Biochemist: The target is a glycoside hydrolase family 95-like protein from Bacteroidota, possibly a single domain: MLLQSNGKDAVIRFLPALPSAEQWSKGKVTGMRARNGFTVDFEWDRGTLKKAQLKAGIDGICQLVLPLGMIILDENGKHLEIQYINNGVVKFNTFKGKLYQLVSRV

The starting binder is a nanobody: QVQLVESGGGLVRPGGSLRLSCAASGSSVSDLIMGWYRQAPGKQRELVARILLVGGTVYADSVKGRFTISRDNAKNAVYLQMNSLKPEDTAVYYCNAKDVLRGGIDYWGQGTQVTVSS

Computed backbone of the complex, before any changes:
């Protein structure tokens, strides 16, 4: 399972059960559907998320587990207003048709 | 530091096509948010198209379905395929790169003129 969003509050979780085999240590997926109308593309390397993109299909709220060392940007590359909940979960407003990016801080 | 050089502009009749190219140096285009902006005389510079880090694209409403942005990591370049051109597309087109790892610093090319005229 590369993407999970079927839990409480539809929290998006990246790589919840990534296989440990070497052929799965690096990869890219596109067009994965998440609850609340999100389409998700992402890349990982060495078993950890490297970058991700979410497209909002409806106006609403996104909740996701933000991996340590990553930030969230809008489609203009600007920081979002995000709310930290608990257990690494963040919450932010999304607008239909807009893109949001998760990227590593260097 | 990132340097951007645009090419491919010119004069074309309405309904024609052009392909703009933007060659980047100083950083990989795969690490940058790349985009095309345009500025017509007497108007403010406006976003035309943007390609994000994972490959998602954003287009101005006025060009959707006619223009396509793409990225070639091997050539370290970004392109704008412009089809079904209209006189309203006449402008100087600028390549833009945003380095999100450096606080979102914007880099700009010098621009290339596109003129759509009968």
């Amino acid at each position: 399972m590369l993407l999970q969003s079927n839990g409480k509050d539809a929290v998006i979780r990246f790589l919840p059960a990534l296989p440990s085999a070497e052929q799965w240590s690096k990869g890219k997926v596109t067009g994965m559907r998440a609850r609340n109308g999100f389409t998700v593309d992402f890349e990982w390397d060495r078993g950890t998320l490297k970058k991700a993109q979410l497209k909002a299909g409806i106006d609403g709220i996104c909740q996701l587990v933000l991996p340590l060392g990553m930030i969230i940007l809008d489609e203009n590359g600007k920081h979002l207003e995000i709310q930290y909940i608990n257990n690494g979960v963040v919450k932010f407003n999304t607008f239909k048709g807009k893109l949001y990016q998760l990227v590593s801080r260097v | 530091q990132v340097q951007l050089v645009e090419s491919g502009g010119g004069l074309v009749r309405p309904g024609g096509s052009l392909r703009l190219s933007c060659a980047a140096s100083g950083s990989s285009v795969s690490d940058l948010i790349m985009g095309w902006y345009r500025q017509a005389p007497g108007k403010q510079r406006e976003l035309v198209a943007r390609i994000l880090l994972v490959g998602g694209t954003v287009y101005a409403d006025s060009v959707k379905g006619r223009f396509t942005i793409s990225r070639d990591n091997a050539k370290n370049a970004v392109y704008l395929q412009m089809n079904s051109l209209k006189p309203e597309d006449t402008a100087v087109y600028y390549c833009n790169a945003k380095d999100v790892l450096r606080g979102g610093i914007d880099y700009w090319g010098q621009g290339t003129q596109v003129t759509v005229s009968s």

Where does it sit?

Structural biologist: Across target strands carrying D41, K51, Q53, L73, Q101 and V103, and loops carrying E75, N76 and V106, using CDR2 and CDR3. Numbering is sequential along each chain, with no antibody scheme. Every structure and outcome here is predicted rather than measured.

Biochemist: What do V54D and V58N in CDR2 do?

Structural biologist: Predicted affinity falls sharply, and no reliable pose remains. In the baseline, our best design so far, V54 rests against target D41, K51, A52 and Q53, and V58 against E75. Both become polar, and aspartate may repel target D41, but their effects are inseparable.

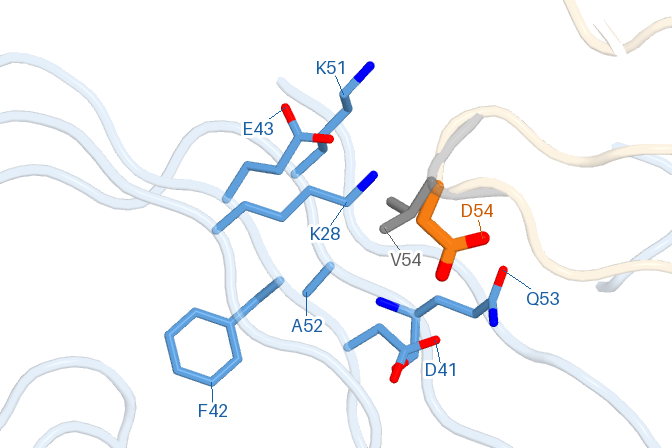
V54D laid onto the earlier pose near target D41, K51 and Q53, with the old side chain gray, the new orange and the target blue. Only one of the repeated predictions is pictured each time, with dashes for its possible hydrogen bonds; the description keeps to bonds found in a majority of the models.

Biochemist: And I33Y in CDR1 with G56T in CDR2?

Structural biologist: The modelled interface deteriorates badly, leaving placement uncertain. Baseline I33 grazes target G77 and Q101, while G56's backbone hydrogen-bonds to target Q53. Either larger residue might crowd the site.

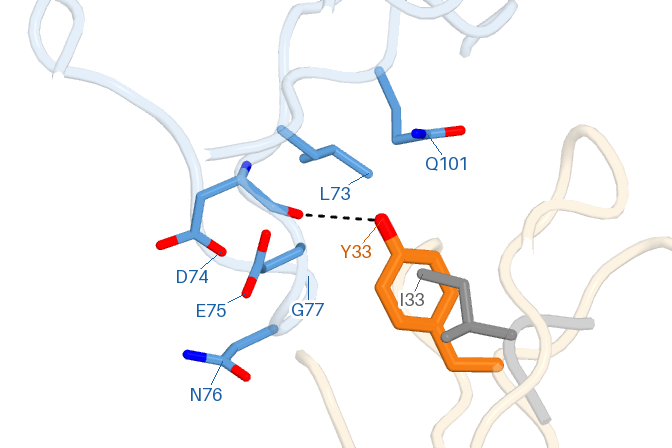
I33Y beside target N76, G77 and Q101.

Biochemist: What about G56H with V100P in CDR3?

Structural biologist: That comes out far behind in the prediction, without a dependable pose. Histidine could disturb the backbone bond to target Q53, or proline could bend CDR3 where V100 meets target L73.

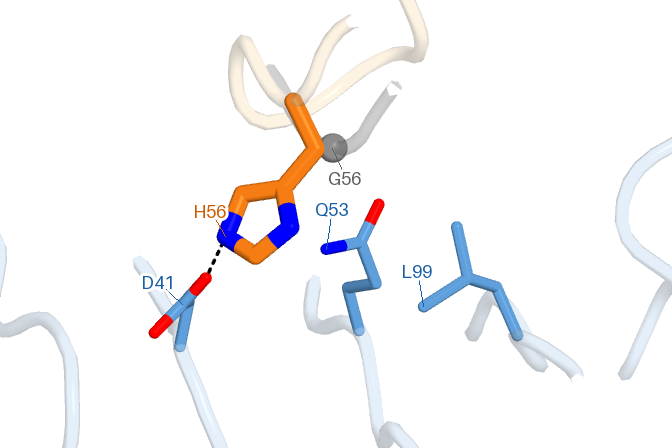
G56H near target D41, Q53 and L99.

Biochemist: L53Y and L101I?

Structural biologist: Predicted affinity falls steeply, and the docking becomes unreliable. Baseline L53 makes backbone hydrogen bonds to target K51 and Q101 and touches V103; L101 leans on target V106. Either tyrosine's bulk or isoleucine's branching might be responsible.

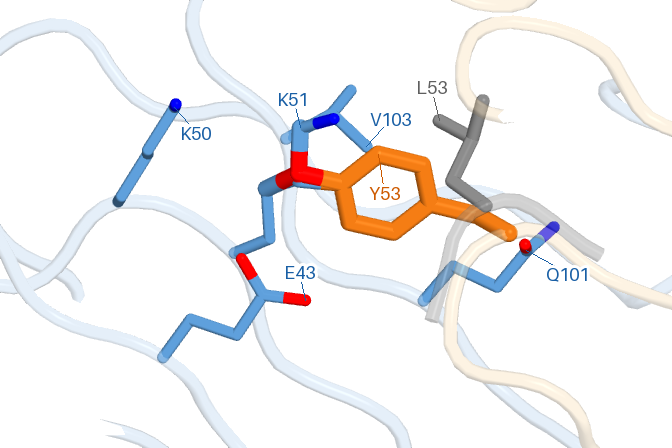
L53Y with target K51, Q101 and V103.

Biochemist: How do I33Q and V54I fare?

Structural biologist: The modelled interface improves, making this the baseline. Where I33 hardly reached the target, Q33 hydrogen-bonds to target Q101 and the N76 backbone. I54 keeps valine's partners and adds target F42. L101 gains target V103, while L53 gives up that contact and its backbone bonds. An amide suits the polar patch and extra nonpolar bulk plausibly fills space, though the credit cannot be divided.

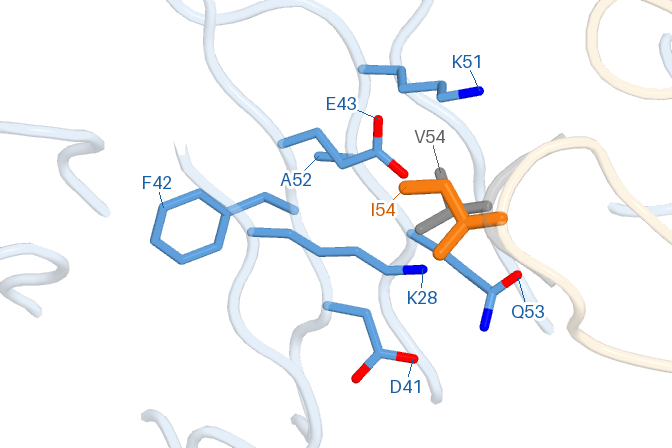
V54I among target D41, F42, K51, A52 and Q53.

Biochemist: What does G55L do alone?

Structural biologist: It comes out far behind in the prediction, with no settled pose. G55 only brushes target Q53, so I infer that CDR2 needs glycine's small size or backbone freedom here.

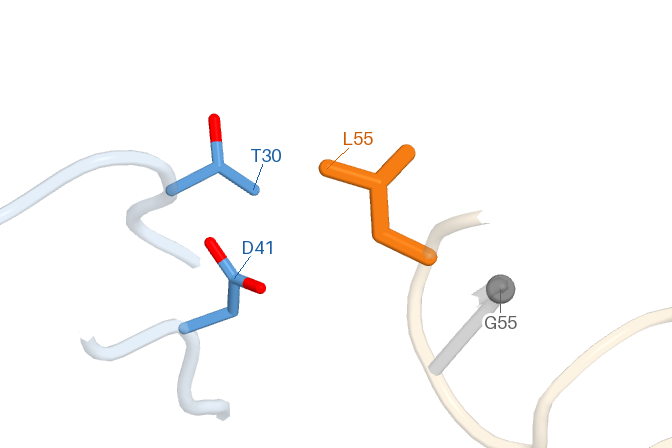
G55L near target T30 and D41.

Biochemist: And R102Y in CDR3?

Structural biologist: Predicted affinity falls. Tyrosine lies against target V106, which arginine only skims, so the contacts don't explain the loss.

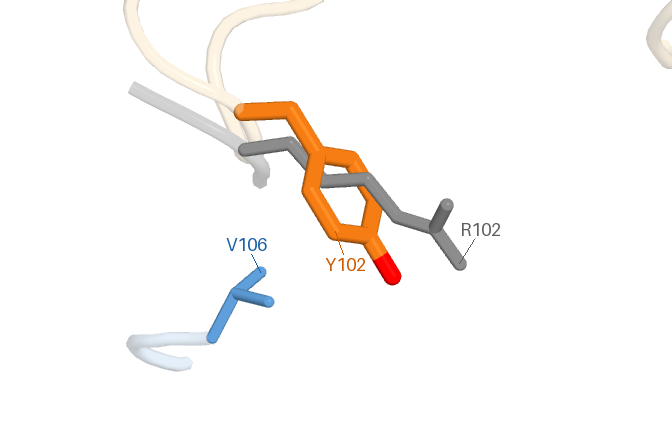
R102Y beside target V106.

Biochemist: L53V together with G56N?

Structural biologist: The modelled interface deteriorates severely, and no clear pose emerges. Baseline L53 now only grazes target K51, Q101 and V103, whereas G56 still bonds to target Q53. I suspect the glycine replacement, but it isn't isolated.

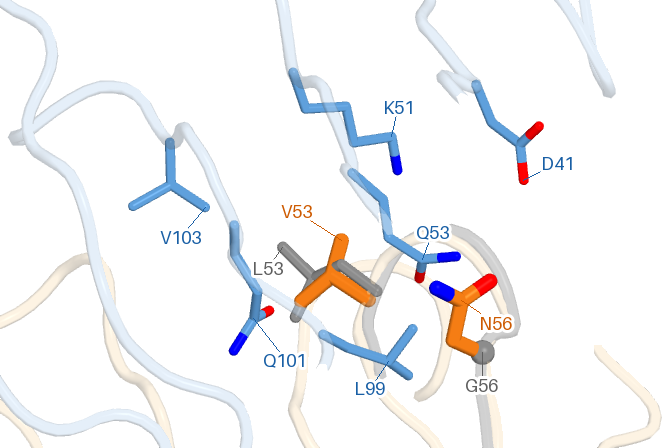
G56N and L53V laid onto the earlier pose near target K51, Q53 and Q101.

Biochemist: What about R50K in CDR2, with I54V?

Structural biologist: There is a large fall in predicted affinity. K50 keeps arginine's hydrogen bonds to target N76 and the E75 backbone, but loses the packing against N76. V54 trades target D41 and F42 for Q101. L53 regains target Q101 and V103, and V100 reaches G77, but Q33's hydrogen bonds and L101's contact with V103 disappear. The rearrangement apparently costs more than it returns.

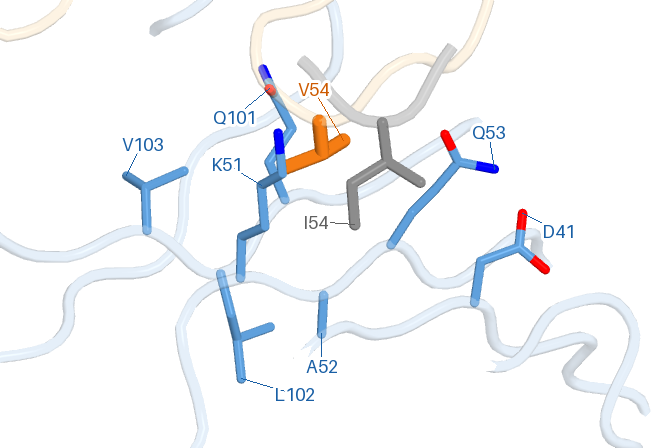
I54V with target D41, K51, Q53 and Q101.

Biochemist: I54H and L101A?

Structural biologist: The pair comes out well behind in the prediction, with no trustworthy pose. Histidine puts a polar ring where I54 nestles against target F42 and A52. Alanine removes the side chain touching target V103, at a position whose backbone bonds to V106's. This variant alone cannot separate them.

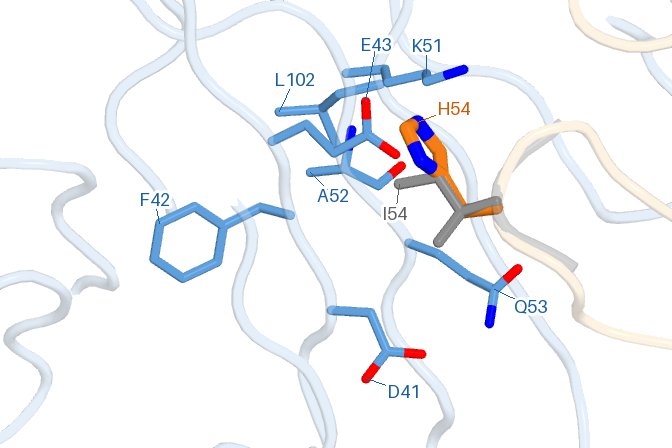
I54H laid onto the earlier pose near target D41, F42 and K51.

Biochemist: And R50K with L101I?

Structural biologist: The modelled interface deteriorates greatly, losing any definite pose. Baseline R50 holds target E75 and N76, and L101 holds V103 and V106. Both mutations look conservative, and both have appeared in other losing pairs, but never alone.

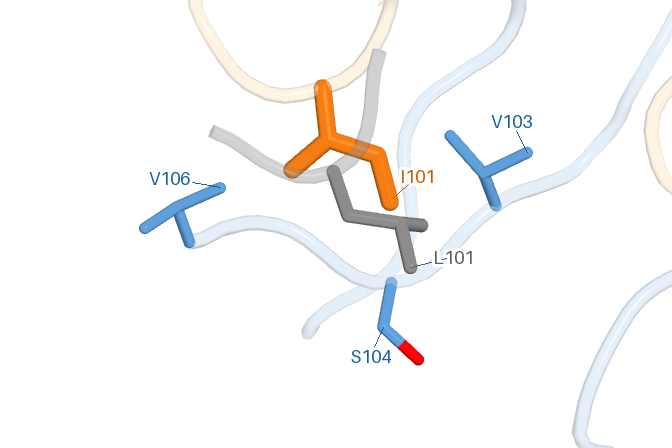
L101I beside target V103, S104 and V106.

Biochemist: V100I by itself?

Structural biologist: It comes out behind in the prediction. Isoleucine still meets target L73, but Q33 loses its bond to the target N76 backbone and L52 leaves target E75. The added bulk may nudge the binder aside.

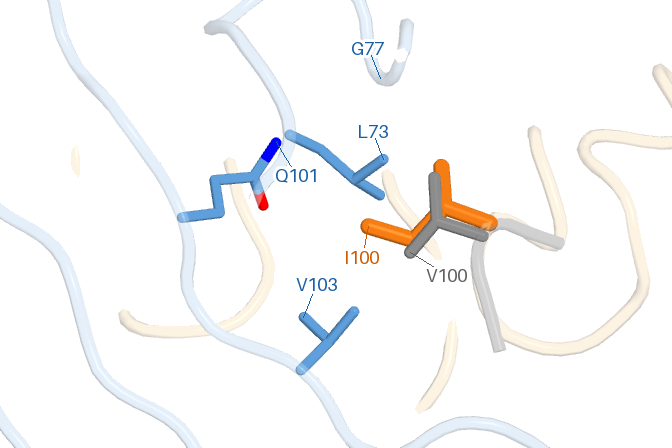
V100I with target L73, G77 and V103.

Biochemist: And L101A by itself?

Structural biologist: Predicted affinity rises, and this becomes the baseline. Alanine keeps the backbone bond to target V106 and packs against that residue. V100 takes over target V103, and S30 in CDR1 gains a backbone hydrogen bond to target K51. A smaller side chain probably allows closer seating. This also points to I54H as the trouble in the earlier pair.

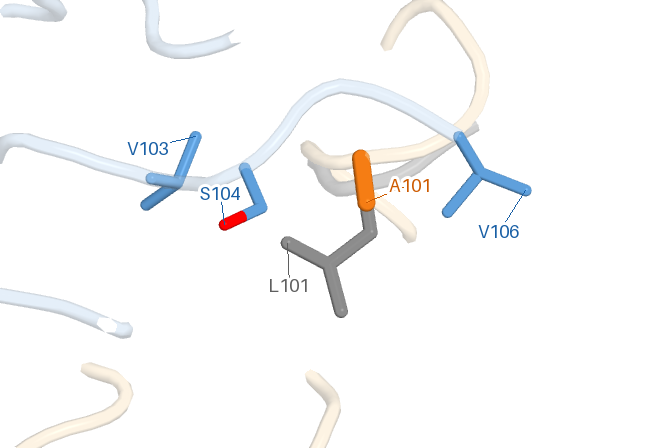
L101A beside target V103, S104 and V106.

Biochemist: What happens with Q33E and L53G?

Structural biologist: The modelled interface deteriorates markedly. E33 keeps the bond to target Q101 but loses the N76 backbone, perhaps because glutamate's side chain cannot donate a hydrogen bond. G53 scarcely reaches target K51, which leucine packed against. R50's bond to target N76 and L52's contact with E75 also go, although I54 gains a backbone bond to target K28. Either mutation could contribute.

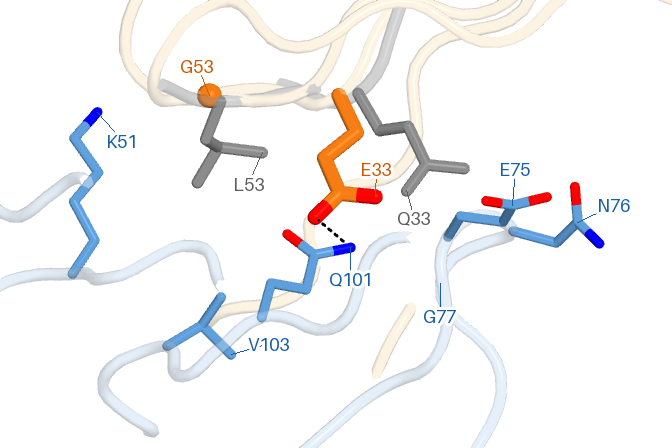
Q33E and L53G near target K51, N76 and Q101.

Biochemist: V58P?

Structural biologist: Predicted affinity falls a long way, with no credible pose. V58 lies against target E75; proline lacks a backbone NH and may distort this end of CDR2.

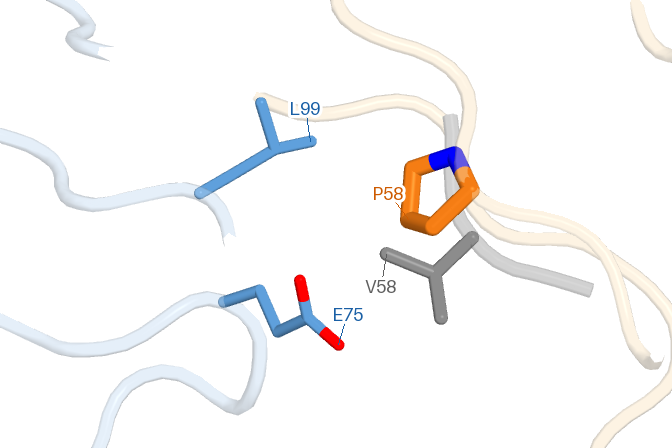
V58P near target E75 and L99.

Biochemist: G56T with R102V?

Structural biologist: Far behind is where it comes out in the prediction, its placement unresolved. In this baseline R102 packs against target V106, and G56 bonds to target Q53. Every replacement of G56 has accompanied a lost pose, though always with another mutation.

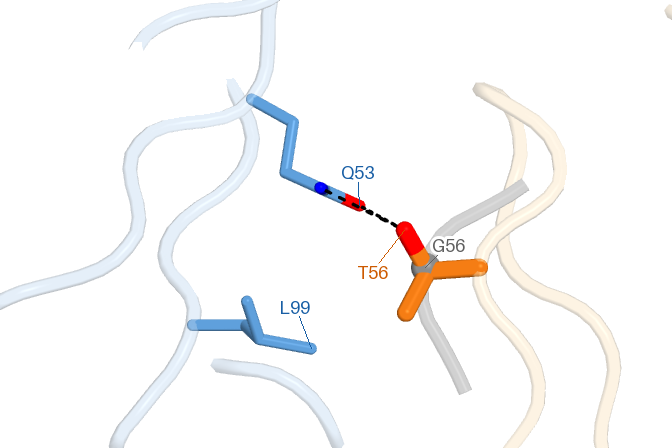
G56T beside target Q53 and L99.

Biochemist: S28I in CDR1, with R50S?

Structural biologist: The variant comes out ahead in the prediction and becomes the baseline. Binder position 28 makes no steady target contact before or after. S50 gives up arginine's bonds to target E75 and N76, only brushing E75, while Q33 switches from the target N76 backbone to that of E75. Serine may make room for glutamine in a way that long lysine would not, but neither mutation is isolated.

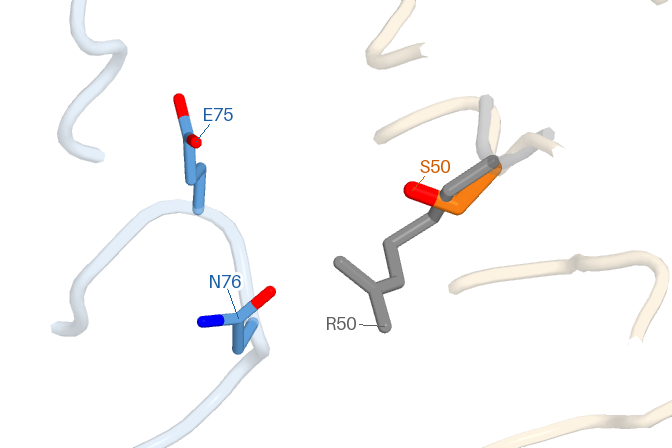
R50S near target E75 and N76.

Biochemist: And S30V with L52D?

Structural biologist: The modelled interface deteriorates drastically, and the pose is no longer secure. Baseline S30 bonds to target K51 through its backbone, and L52 covers target L99 and Q101. A charge against that leucine seems the likelier problem, though valine could contribute.

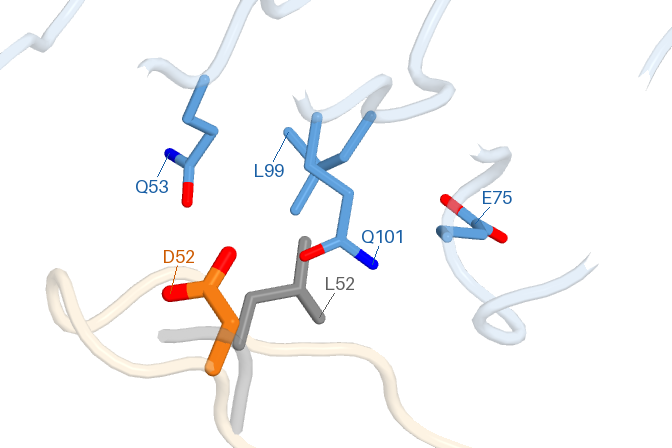
L52D laid onto the earlier pose near target E75, L99 and Q101.

Biochemist: Which design is best overall?

Structural biologist: The one carrying S28I, I33Q, R50S, V54I and L101A. It comes out far ahead of the start in the prediction, with a confidently modelled interface: QVQLVESGGGLVRPGGSLRLSCAASGSIVSDLQMGWYRQAPGKQRELVASILLIGGTVYADSVKGRFTISRDNAKNAVYLQMNSLKPEDTAVYYCNAKDVARGGIDYWGQGTQVTVSS

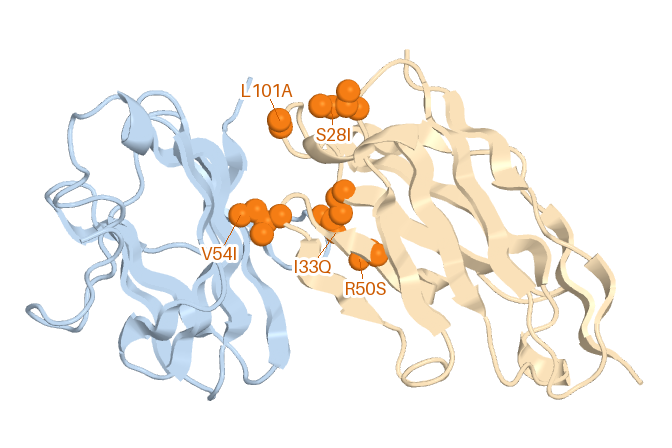
The final complex, target pale blue and binder pale orange, with side chains changed from the start as orange spheres.

Biochemist: So what does this target want from a binder?

Structural biologist: The predictions favor a nonpolar CDR2: leucine 52 on target L99 and Q101, leucine 53 on K51, isoleucine 54 against D41, F42 and K51 to Q53, and valine 58 on E75. They favor glycine at binder position 55 and probably 56, whose backbone bonds to target Q53. Binder glutamine 33 bridges target Q101 and the E75 backbone, with a small serine accepted at 50.

In CDR3, they favor valine 100 on target L73 and V103, alanine 101 bonding backbone to backbone with target V106, and arginine 102 alongside. Binder K98 sits near the like charge of target K78, a possible weakness left untested.

They disfavor leucine at binder position 55, histidine at 54, proline at 58, isoleucine at 100 and tyrosine at 102. On evidence from paired mutations only, also avoid acidic residues at 33, 52 and 54, lysine at 50, and anything larger than glycine at 56.